# An antibody Fv against a Cellulosilyticum DUF1540 protein

The starting design was an antibody Fv that sat mainly on loops and short strands of its target, a DUF1540 domain-containing protein from Cellulosilyticum.

Target: MPQLRCSAQNCAHNSEQCCCRGEIKVAGNEAQHSENTFCSNFYEDQGGARNAVSQEPTVQMNVGCEATNCTHNNNCNCAADSIDVSGYNACNCDDTCCSSFYPK

Starting design: VH: QVQLVQSGAEVKKPGASVKVSCKASGYTLTSYVSVWVRQAPGQGLEWMGDLYTIVDYAFYSENFKGRVTMTRDTSTSTVYMELSSLRSEDTAVYYCARGNSKHGGYDHWGQGTLVTVSS VL: DIQMTQSPSSLSASVGDRVTITCQASQDIRKELSWYQQKPGKAPKLLIYYANSLQDGVPSRFSGSGSGQDYTLTISSLQPEDFATYYCLQYFNTPYTFGQGTKLEIK

Co-folded model of the target and the binder:
């Protein structure tokens, strides 16, 4: 299980750059660069619902990954020791990306 | 007022370990990332790692991963960095800093701790 | 690892001058870059975060710009207290890396 840090501070699941989900999915099945990937579980915090759906923050994360061109992808799961998800000021999923994407 | 006060300068021999403390005041330790950065004499800044104090977990630079440990004590609002198997090239000023979780900037820094490694 | 290349390594300028310092990343870092000022014997001080956002308490003569791989710190009218070394930091992907620094000296 990768150790995840996530800069998407506007995500309802984000707490202090950690994720309150036990699992995420990185999308981007034809990705050639980090910018072609995104966290499909991003949900913008509109100022109310964050605590109602969030667990305690954790760094260990089940990471599904559709980006089969990434060297870390093993059978649609991320096999990296740790990954960064980037998304400062993100408004939707497409504003996030897996910063740790590395093409085969 | 936010303040980070580090432990004093240390002189060590090669092969020893050093543990630098950083006492935080003016904020809740678990609401911010704690960061360690070093600077060798006359050189630039080098990121060593950061401690996500909310989950008590550190991400280390690979350059130090086998030799560095970062920990917290929330009861004293203190974070620690321990560097083992010291070499002469580890001679540097070691800074703790506070990483702002909303924007990633290191917005407050300790005064620095000089660690000198000499035989 | 992402390499951060600052330019120039040093420069001399006069009070009142407009000064520009650049950082180039070895890959797109999506504006996840901060700028720091460091005076001799002192800890660094945060100036700019997220490429172009001014830290509270920093004078408005400091500004940041850029996107992708190319980022710039500008001092619009240099003051005596601005003579220092300046560093950029990328925090897009670990290991986080600083530029090598730009020393700004009084002419």
């Amino acid at each position: 299980m990768p150790q995840l840090r996530c800069s998407a501070q506007n995500c309802a699941h984000n707490s202090e750059q950690c994720c309150c989900r036990g699992e995420i999915k990185v999308a981007g099945n034809e990705a050639q660069h980090s910018e072609n990937t995104f966290c499909s579980n991003f949900y913008e915090d509109q100022g109310g619902a964050r605590n109602a759906v969030s667990q305690e923050p954790t760094v260990q994360m089940n990471v599904g990954c559709e980006a089969t061109n990434c060297t870390h992808n093993n059978n649609c799961n991320c096999a990296a020791d740790s990954i960064d998800v980037s998304g400062y000021n993100a408004c939707n999923c497409d504003d996030t990306c897996c910063s740790s994407f590395y093409p085969k | 007022q936010v303040q980070l006060v580090q432990s004093g300068a240390e002189v060590k021999k090669p092969g020893a370990s050093v543990k630098v403390s950083c006492k935080a005041s003016g904020y809740t330790l678990t609401s911010y990332v704690s960061v360690w950065v070093r600077q060798a004499p006359g050189q630039g800044l080098e990121w060593m790692g950061d401690l996500y104090t909310i989950v008590d977990y550190a991400f280390y630079s690979e350059n130090f991963k086998g030799r560095v440990t970062m920990t917290r004590d929330t009861s004293t609002s203190t974070v620690y960095m321990e560097l083992s198997s010291l070499r002469s090239e580890d001679t540097a000023v070691y800074y703790c800093a506070r990483g702002n979780s909303k924007h990633g900037g290191y917005d407050h820094w300790g005064q620095g701790t000089l660690v000198t490694v000499s035989s | 690892d992402i390499q951060m290349t600052q330019s120039p390594s040093s420069l001399s300028a006069s009070v009142g001058d407009r000064v520009t310092i650049t950082c180039q990343a070895s890959q797109d870092i999506r504006k996840e870059l901060s700028w720091y000022q460091q005076k001799p014997g002192k800890a660094p001080k945060l100036l700019i975060y997220y490429a172009n956002s001014l830290q509270d308490g920093v004078p408005s003569r400091f500004s940041g710009s850029g996107s992708g791989q190319d980022y710039t710190l500008t001092i619009s009218s240099l003051q005596p207290e601005d003579f220092a070394t300046y560093y950029c930091l990328q925090y897009f992907n670990t290991p986080y890396t600083f530029g090598q620094g730009t020393k700004l000296e009084i002419k």

All structures and binding outcomes described here were predicted by computer, not measured. Binder residues carry the prefix HC (heavy chain) or LC (light chain) and are numbered sequentially along each chain.

CDR-H2 covered target Q3, R5, Q17, C18, P57 and V59, with HC D50 forming a salt bridge to R5. CDR-H3 reached target Q9, E16, Q17 and Y88. The light chain surrounded target Y88 and met D84, S86, C97, S99 and S100, while LC D28 lay near target E35. This design was the first baseline, the best so far, on which mutants were built and judged.

## The heavy-chain loops and their light-chain neighbors

HC Y57→G, N100→F and S101→G together were predicted to diminish binding. HC Y57 had packed against target Q3 and V59, S101 had hydrogen-bonded to E16 and Q17, and N100 had only grazed Q17. The mutant could not be placed reliably, but the glycines may have sacrificed useful side-chain contacts.

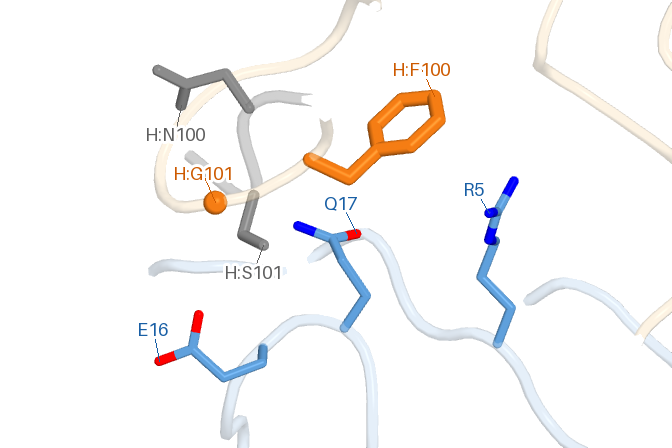
HC S101→G and N100→F near target R5, E16 and Q17, with old side chains gray, new ones orange and target residues blue. Only one of the repeated predictions is pictured each time, with dashes for its possible hydrogen bonds; only those that persist from model to model count as bonds in the text.

Predicted binding was also weaker with HC Y52→W, HC F59→I and LC Y91→F. The original rings had rested on target R5, Q17 and C18 (HC Y52), Q3, R5, V59 and S82 (HC F59), and Y88 (LC Y91). All three swaps kept hydrophobic character, but an uncertain pose left the cause unresolved.

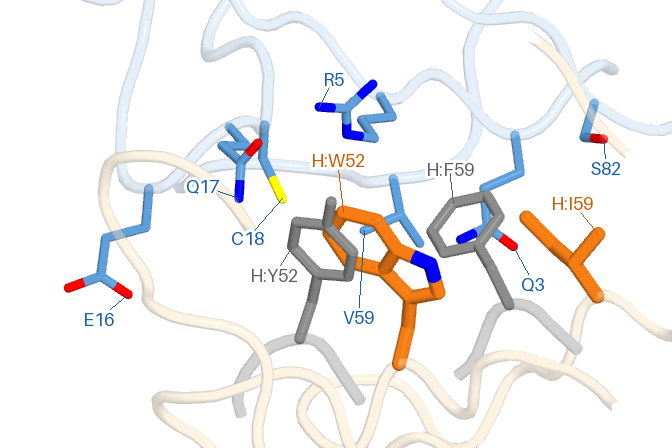
HC Y52→W and F59→I near target Q3, R5, Q17, C18 and V59.

The combination of HC T30→N, LC Y50→W and LC N93→Q was predicted to be damaging. HC T30 had hardly reached target E16, whereas LC Y50 had hydrogen-bonded to the backbone of target Y88, and LC N93 to target S100. Longer or bulkier replacements might misalign those bonds, although the new pose was too doubtful to tell.

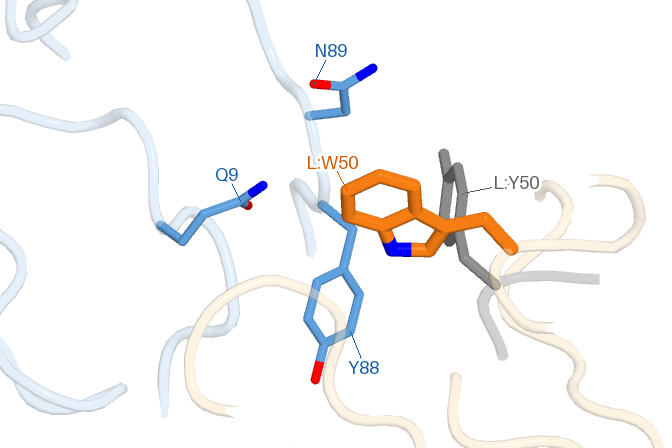
LC Y50→W near target Q9, Y88 and N89.

A mutant carrying HC Y57→F, HC G104→S and LC N93→S had weaker predicted binding. No dependable pose emerged. Serine could have disturbed the backbone hydrogen bond from HC G104 to target Y88, or been too short to replace LC N93 against target S99 and S100.

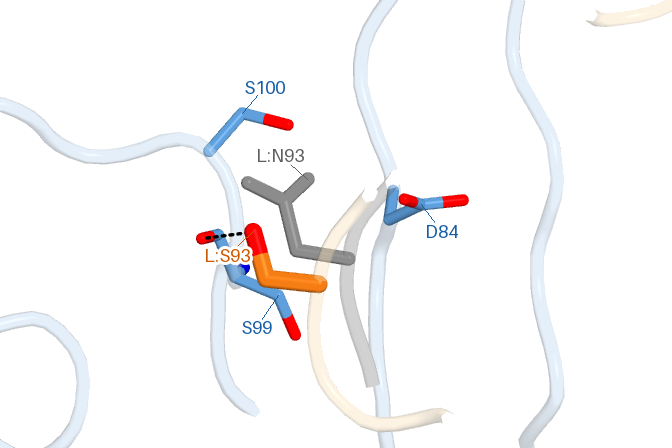
LC N93→S near target D84, S99 and S100.

On its own, HC H103→M was predicted to diminish binding. The histidine had merely brushed target Y88 and the mutant's placement was uncertain, so the contacts offered no explanation.

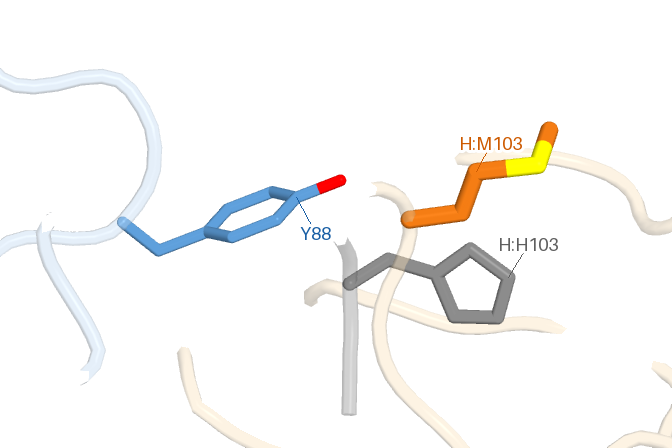
HC H103→M beside target Y88.

## CDR-L1 and the surroundings of target R5

The single swap LC D28→Y was predicted to boost binding, and it entered the baseline. Aspartate had held a negative charge near target E35, in a short helix, whereas tyrosine packed against that residue. Relief of repulsion and added packing probably both helped. Nearby, LC R30 left target C97 and engaged G87, the Y88 backbone and, through a salt bridge, D95.

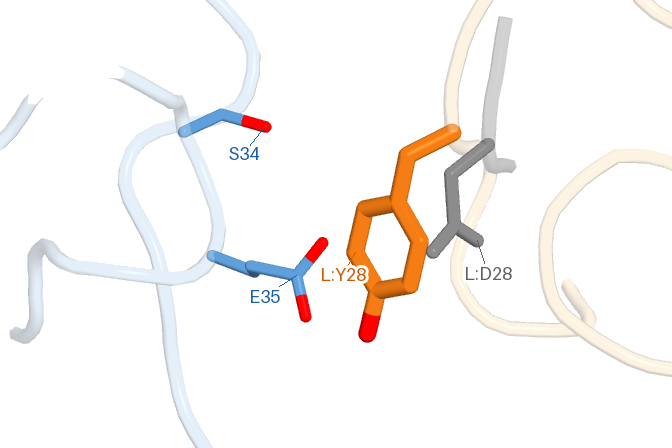
LC D28→Y beside target S34 and E35.

With HC S31→K, HC Y52→F and LC N52→D, predicted binding was much stronger, and all three swaps were carried forward. HC F52 still packed against target R5, Q17 and C18 without the tyrosine's hydrogen bonds to R5 and Q17, suggesting that the ring mattered more than its hydroxyl. HC K31, like the serine, only skimmed target E16, and LC position 52 had no stable contact in either form. LC T94 gained a hydrogen bond to target D84, while LC Y96 lost its packing on R5. These modest changes did not explain so large a gain or single out one swap.

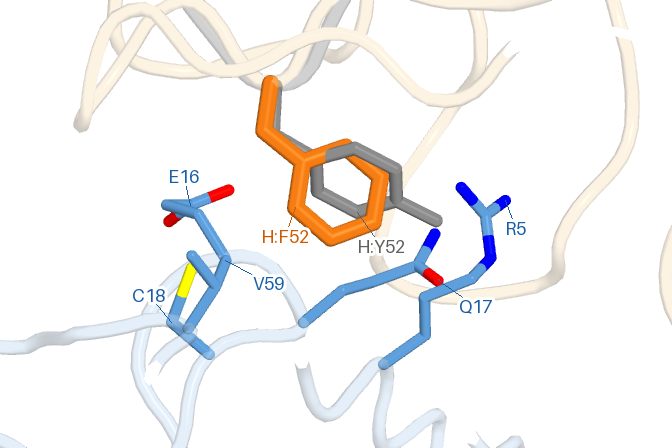
HC Y52→F near target R5, Q17 and C18.

LC Y28→D, R30→H and F92→Y were predicted to be severely damaging as a set. LC Y28 had covered target E35, R30 had bonded to the backbones of Y88 and D95, and F92 had lain on S86, C97 and S99. The pose was unreliable, but the restored acid and histidine's shorter reach were plausible liabilities.

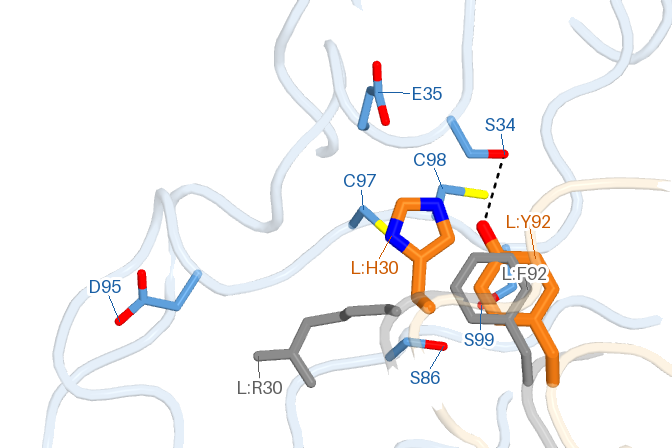
LC F92→Y and R30→H near target E35, S86, D95, C97 and S99.

Predicted binding was far weaker for LC Y28→K, R30→L and Y96→K. LC K28 formed a salt bridge with target E35, but L30 lost the arginine's backbone bonds and scarcely reached C97. LC K96 replaced a hydrogen bond to target R5 with a nearby like charge. LC E32 and N93 also lost their bonds to target S86 and S100. These costs apparently outweighed the new salt bridge.

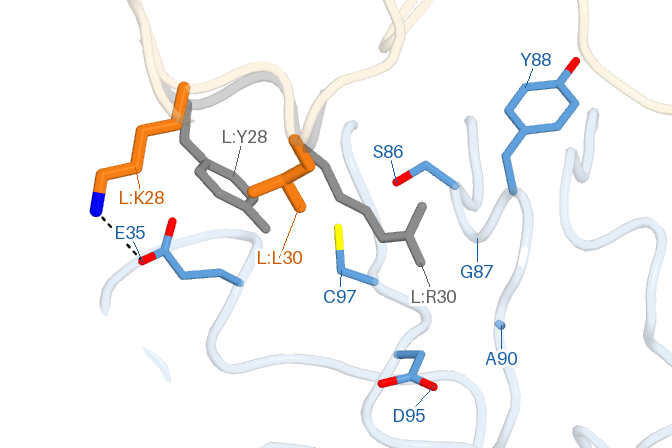
LC R30→L and Y28→K near target E35, G87, Y88, D95 and C97.

HC Y57→F, F59→M and K102→R jointly were predicted to diminish binding. HC F57 retained the packing on target Q3 and V59, and R102 kept the backbone bond to Q9. HC M59, however, held only target Q3 and lost R5 and V59, suggesting that a flexible chain covered this patch less well than a ring. LC R30 also shifted from target G87 and Y88 to S86.

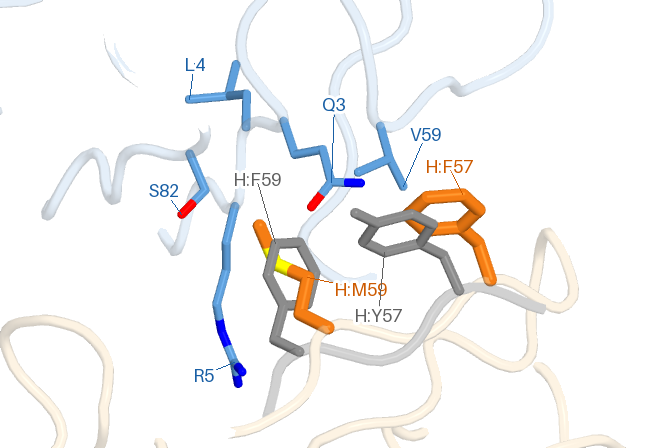
HC F59→M and Y57→F near target Q3, R5 and V59.

HC S101→T, LC F92→Y and LC Y96→F were predicted to be advantageous, and this mutant became the baseline. HC T101 kept the hydrogen bond to target E16 and added packing and a backbone bond at Q17. LC Y92 preserved the ring's contacts and gained a hydrogen bond to target S34, while LC F96 packed against target R5 instead of bonding to it. Each small adjustment may have improved the fit, though none was isolated.

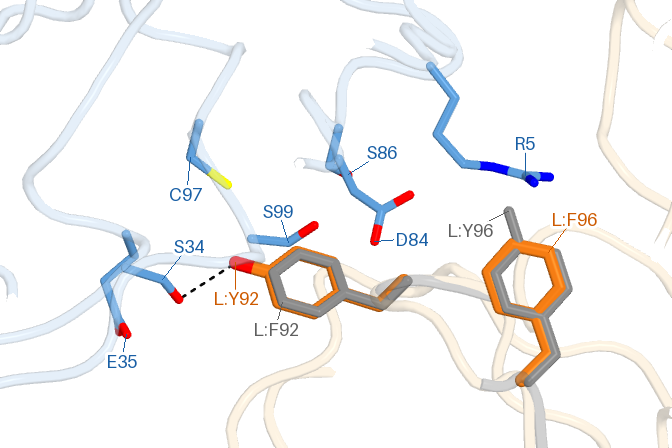
LC F92→Y and Y96→F near target R5, S34, S86, C97 and S99.

## CDR-H2 and the contacts around target Y88

HC F52→N, I54→P and F59→D were predicted to diminish binding sharply. The swaps removed both rings flanking target R5 and the isoleucine lying on target S15, E16 and P57. No trustworthy pose resulted. Lost hydrophobic coverage was a likely cause, and proline may also have distorted the loop.

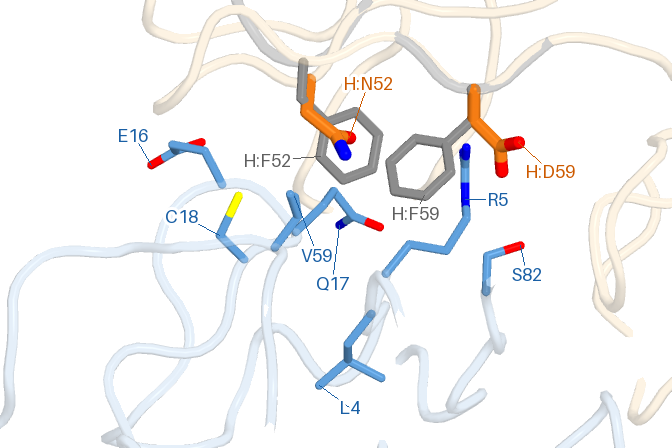
HC F52→N and F59→D near target R5, Q17, C18 and V59, with the mutant laid onto the baseline's pose.

LC R30→A alone gave weaker predicted binding. Arginine had packed against target G87 and hydrogen-bonded to the backbones of Y88 and D95, whereas alanine made only glancing contact with S86. The site appeared to need a long hydrogen-bond donor, consistent with the histidine and leucine mutants.

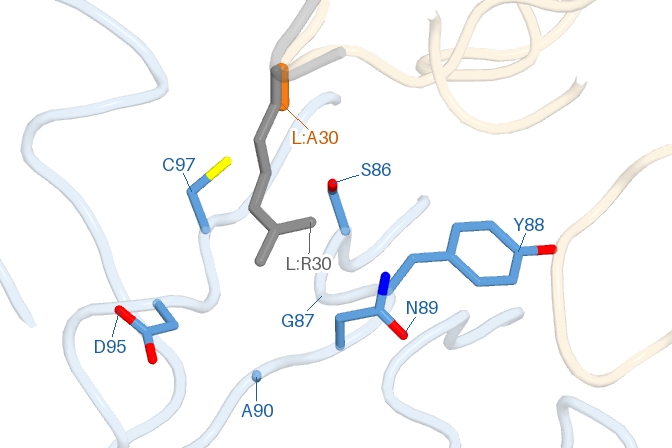
LC R30→A near target S86, G87, Y88 and D95.

Combining HC Y57→S, LC Y28→G and LC N93→K was predicted to be damaging. HC S57 kept target V59 but lost Q3, LC G28 no longer contacted target E35, and LC K93 stayed on S99 without bonding to S100. LC R30 turned to a salt bridge with target E35, and both it and LC Y50 lost their bonds to the Y88 backbone. The new charge pair seemingly did not compensate.

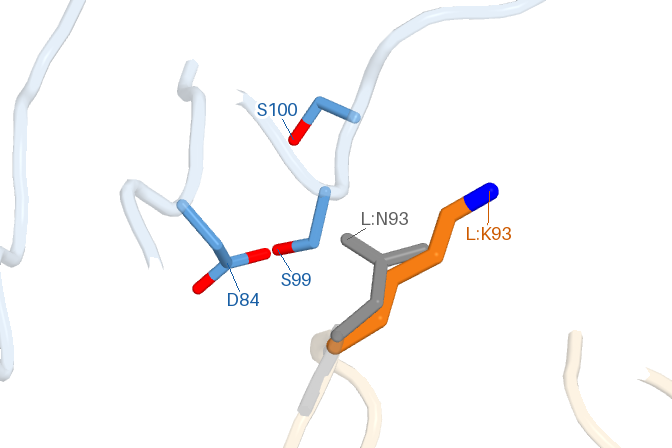
LC N93→K near target D84, S99 and S100.

For HC H103→N, LC Y28→D and LC E32→Y, predicted binding was weaker. HC N103 packed against target Y88, and LC Y32 traded a hydrogen bond to S86 for packing there and a bond to the G87 backbone. However, LC D28 again put an acid beside target E35, and HC T101 and K102 lost backbone bonds to target Q17 and Q9. These losses could have masked any local benefit.

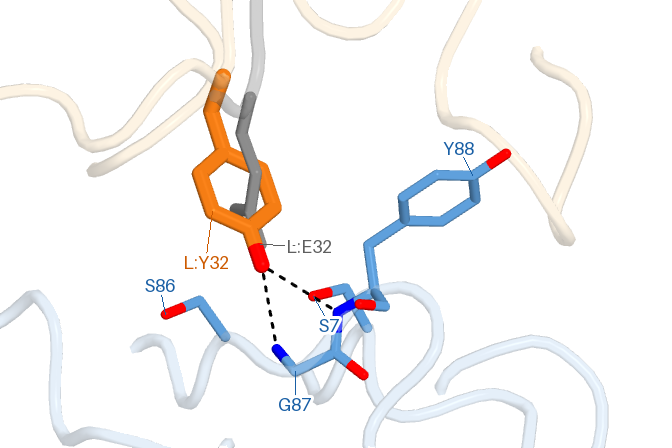
LC E32→Y near target S86, G87 and Y88.

## The complete interface

The best design carried HC S31→K, Y52→F and S101→T with LC D28→Y, N52→D, F92→Y and Y96→F. Its predicted binding was much stronger than that of the starting design, and its interface was modelled with confidence.

Final design: VH: QVQLVQSGAEVKKPGASVKVSCKASGYTLTKYVSVWVRQAPGQGLEWMGDLFTIVDYAFYSENFKGRVTMTRDTSTSTVYMELSSLRSEDTAVYYCARGNTKHGGYDHWGQGTLVTVSS VL: DIQMTQSPSSLSASVGDRVTITCQASQYIRKELSWYQQKPGKAPKLLIYYADSLQDGVPSRFSGSGSGQDYTLTISSLQPEDFATYYCLQYYNTPFTFGQGTKLEIK

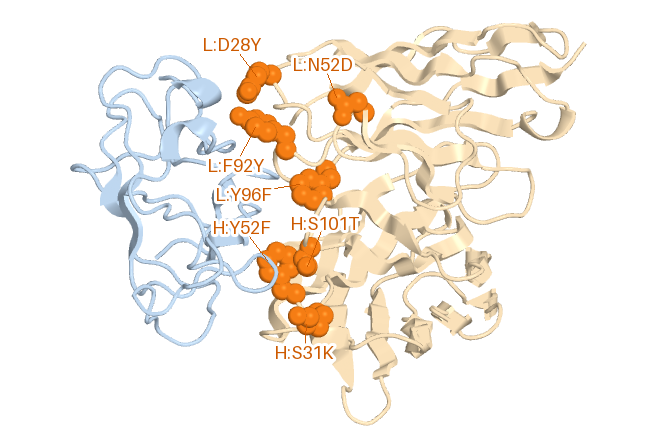
The final complex, with the target pale blue, the binder pale orange and side chains that differ from the start as orange spheres.

Overall, the predictions favored surrounding target R5 with an acid at HC 50 and aromatic rings at HC 52, HC 59 and LC 96. Hydrophobic HC I54, V55 and Y57 extended this patch, and a small hydroxyl-bearing side chain at HC 101 suited target E16 and Q17. Around target Y88, the favored design kept LC R30, E32, Y50 and Y91, with tyrosine at LC 92 and the polar LC N93 and T94 meeting target S99, S100 and D84.

The clearest single-swap evidence favored tyrosine over aspartate at LC 28, arginine over alanine at LC 30 and histidine over methionine at HC 103. The predictions argued against an acid beside target E35 and, less directly because those swaps came in groups, against a positive charge beside target R5 or the loss of the CDR-H2 rings.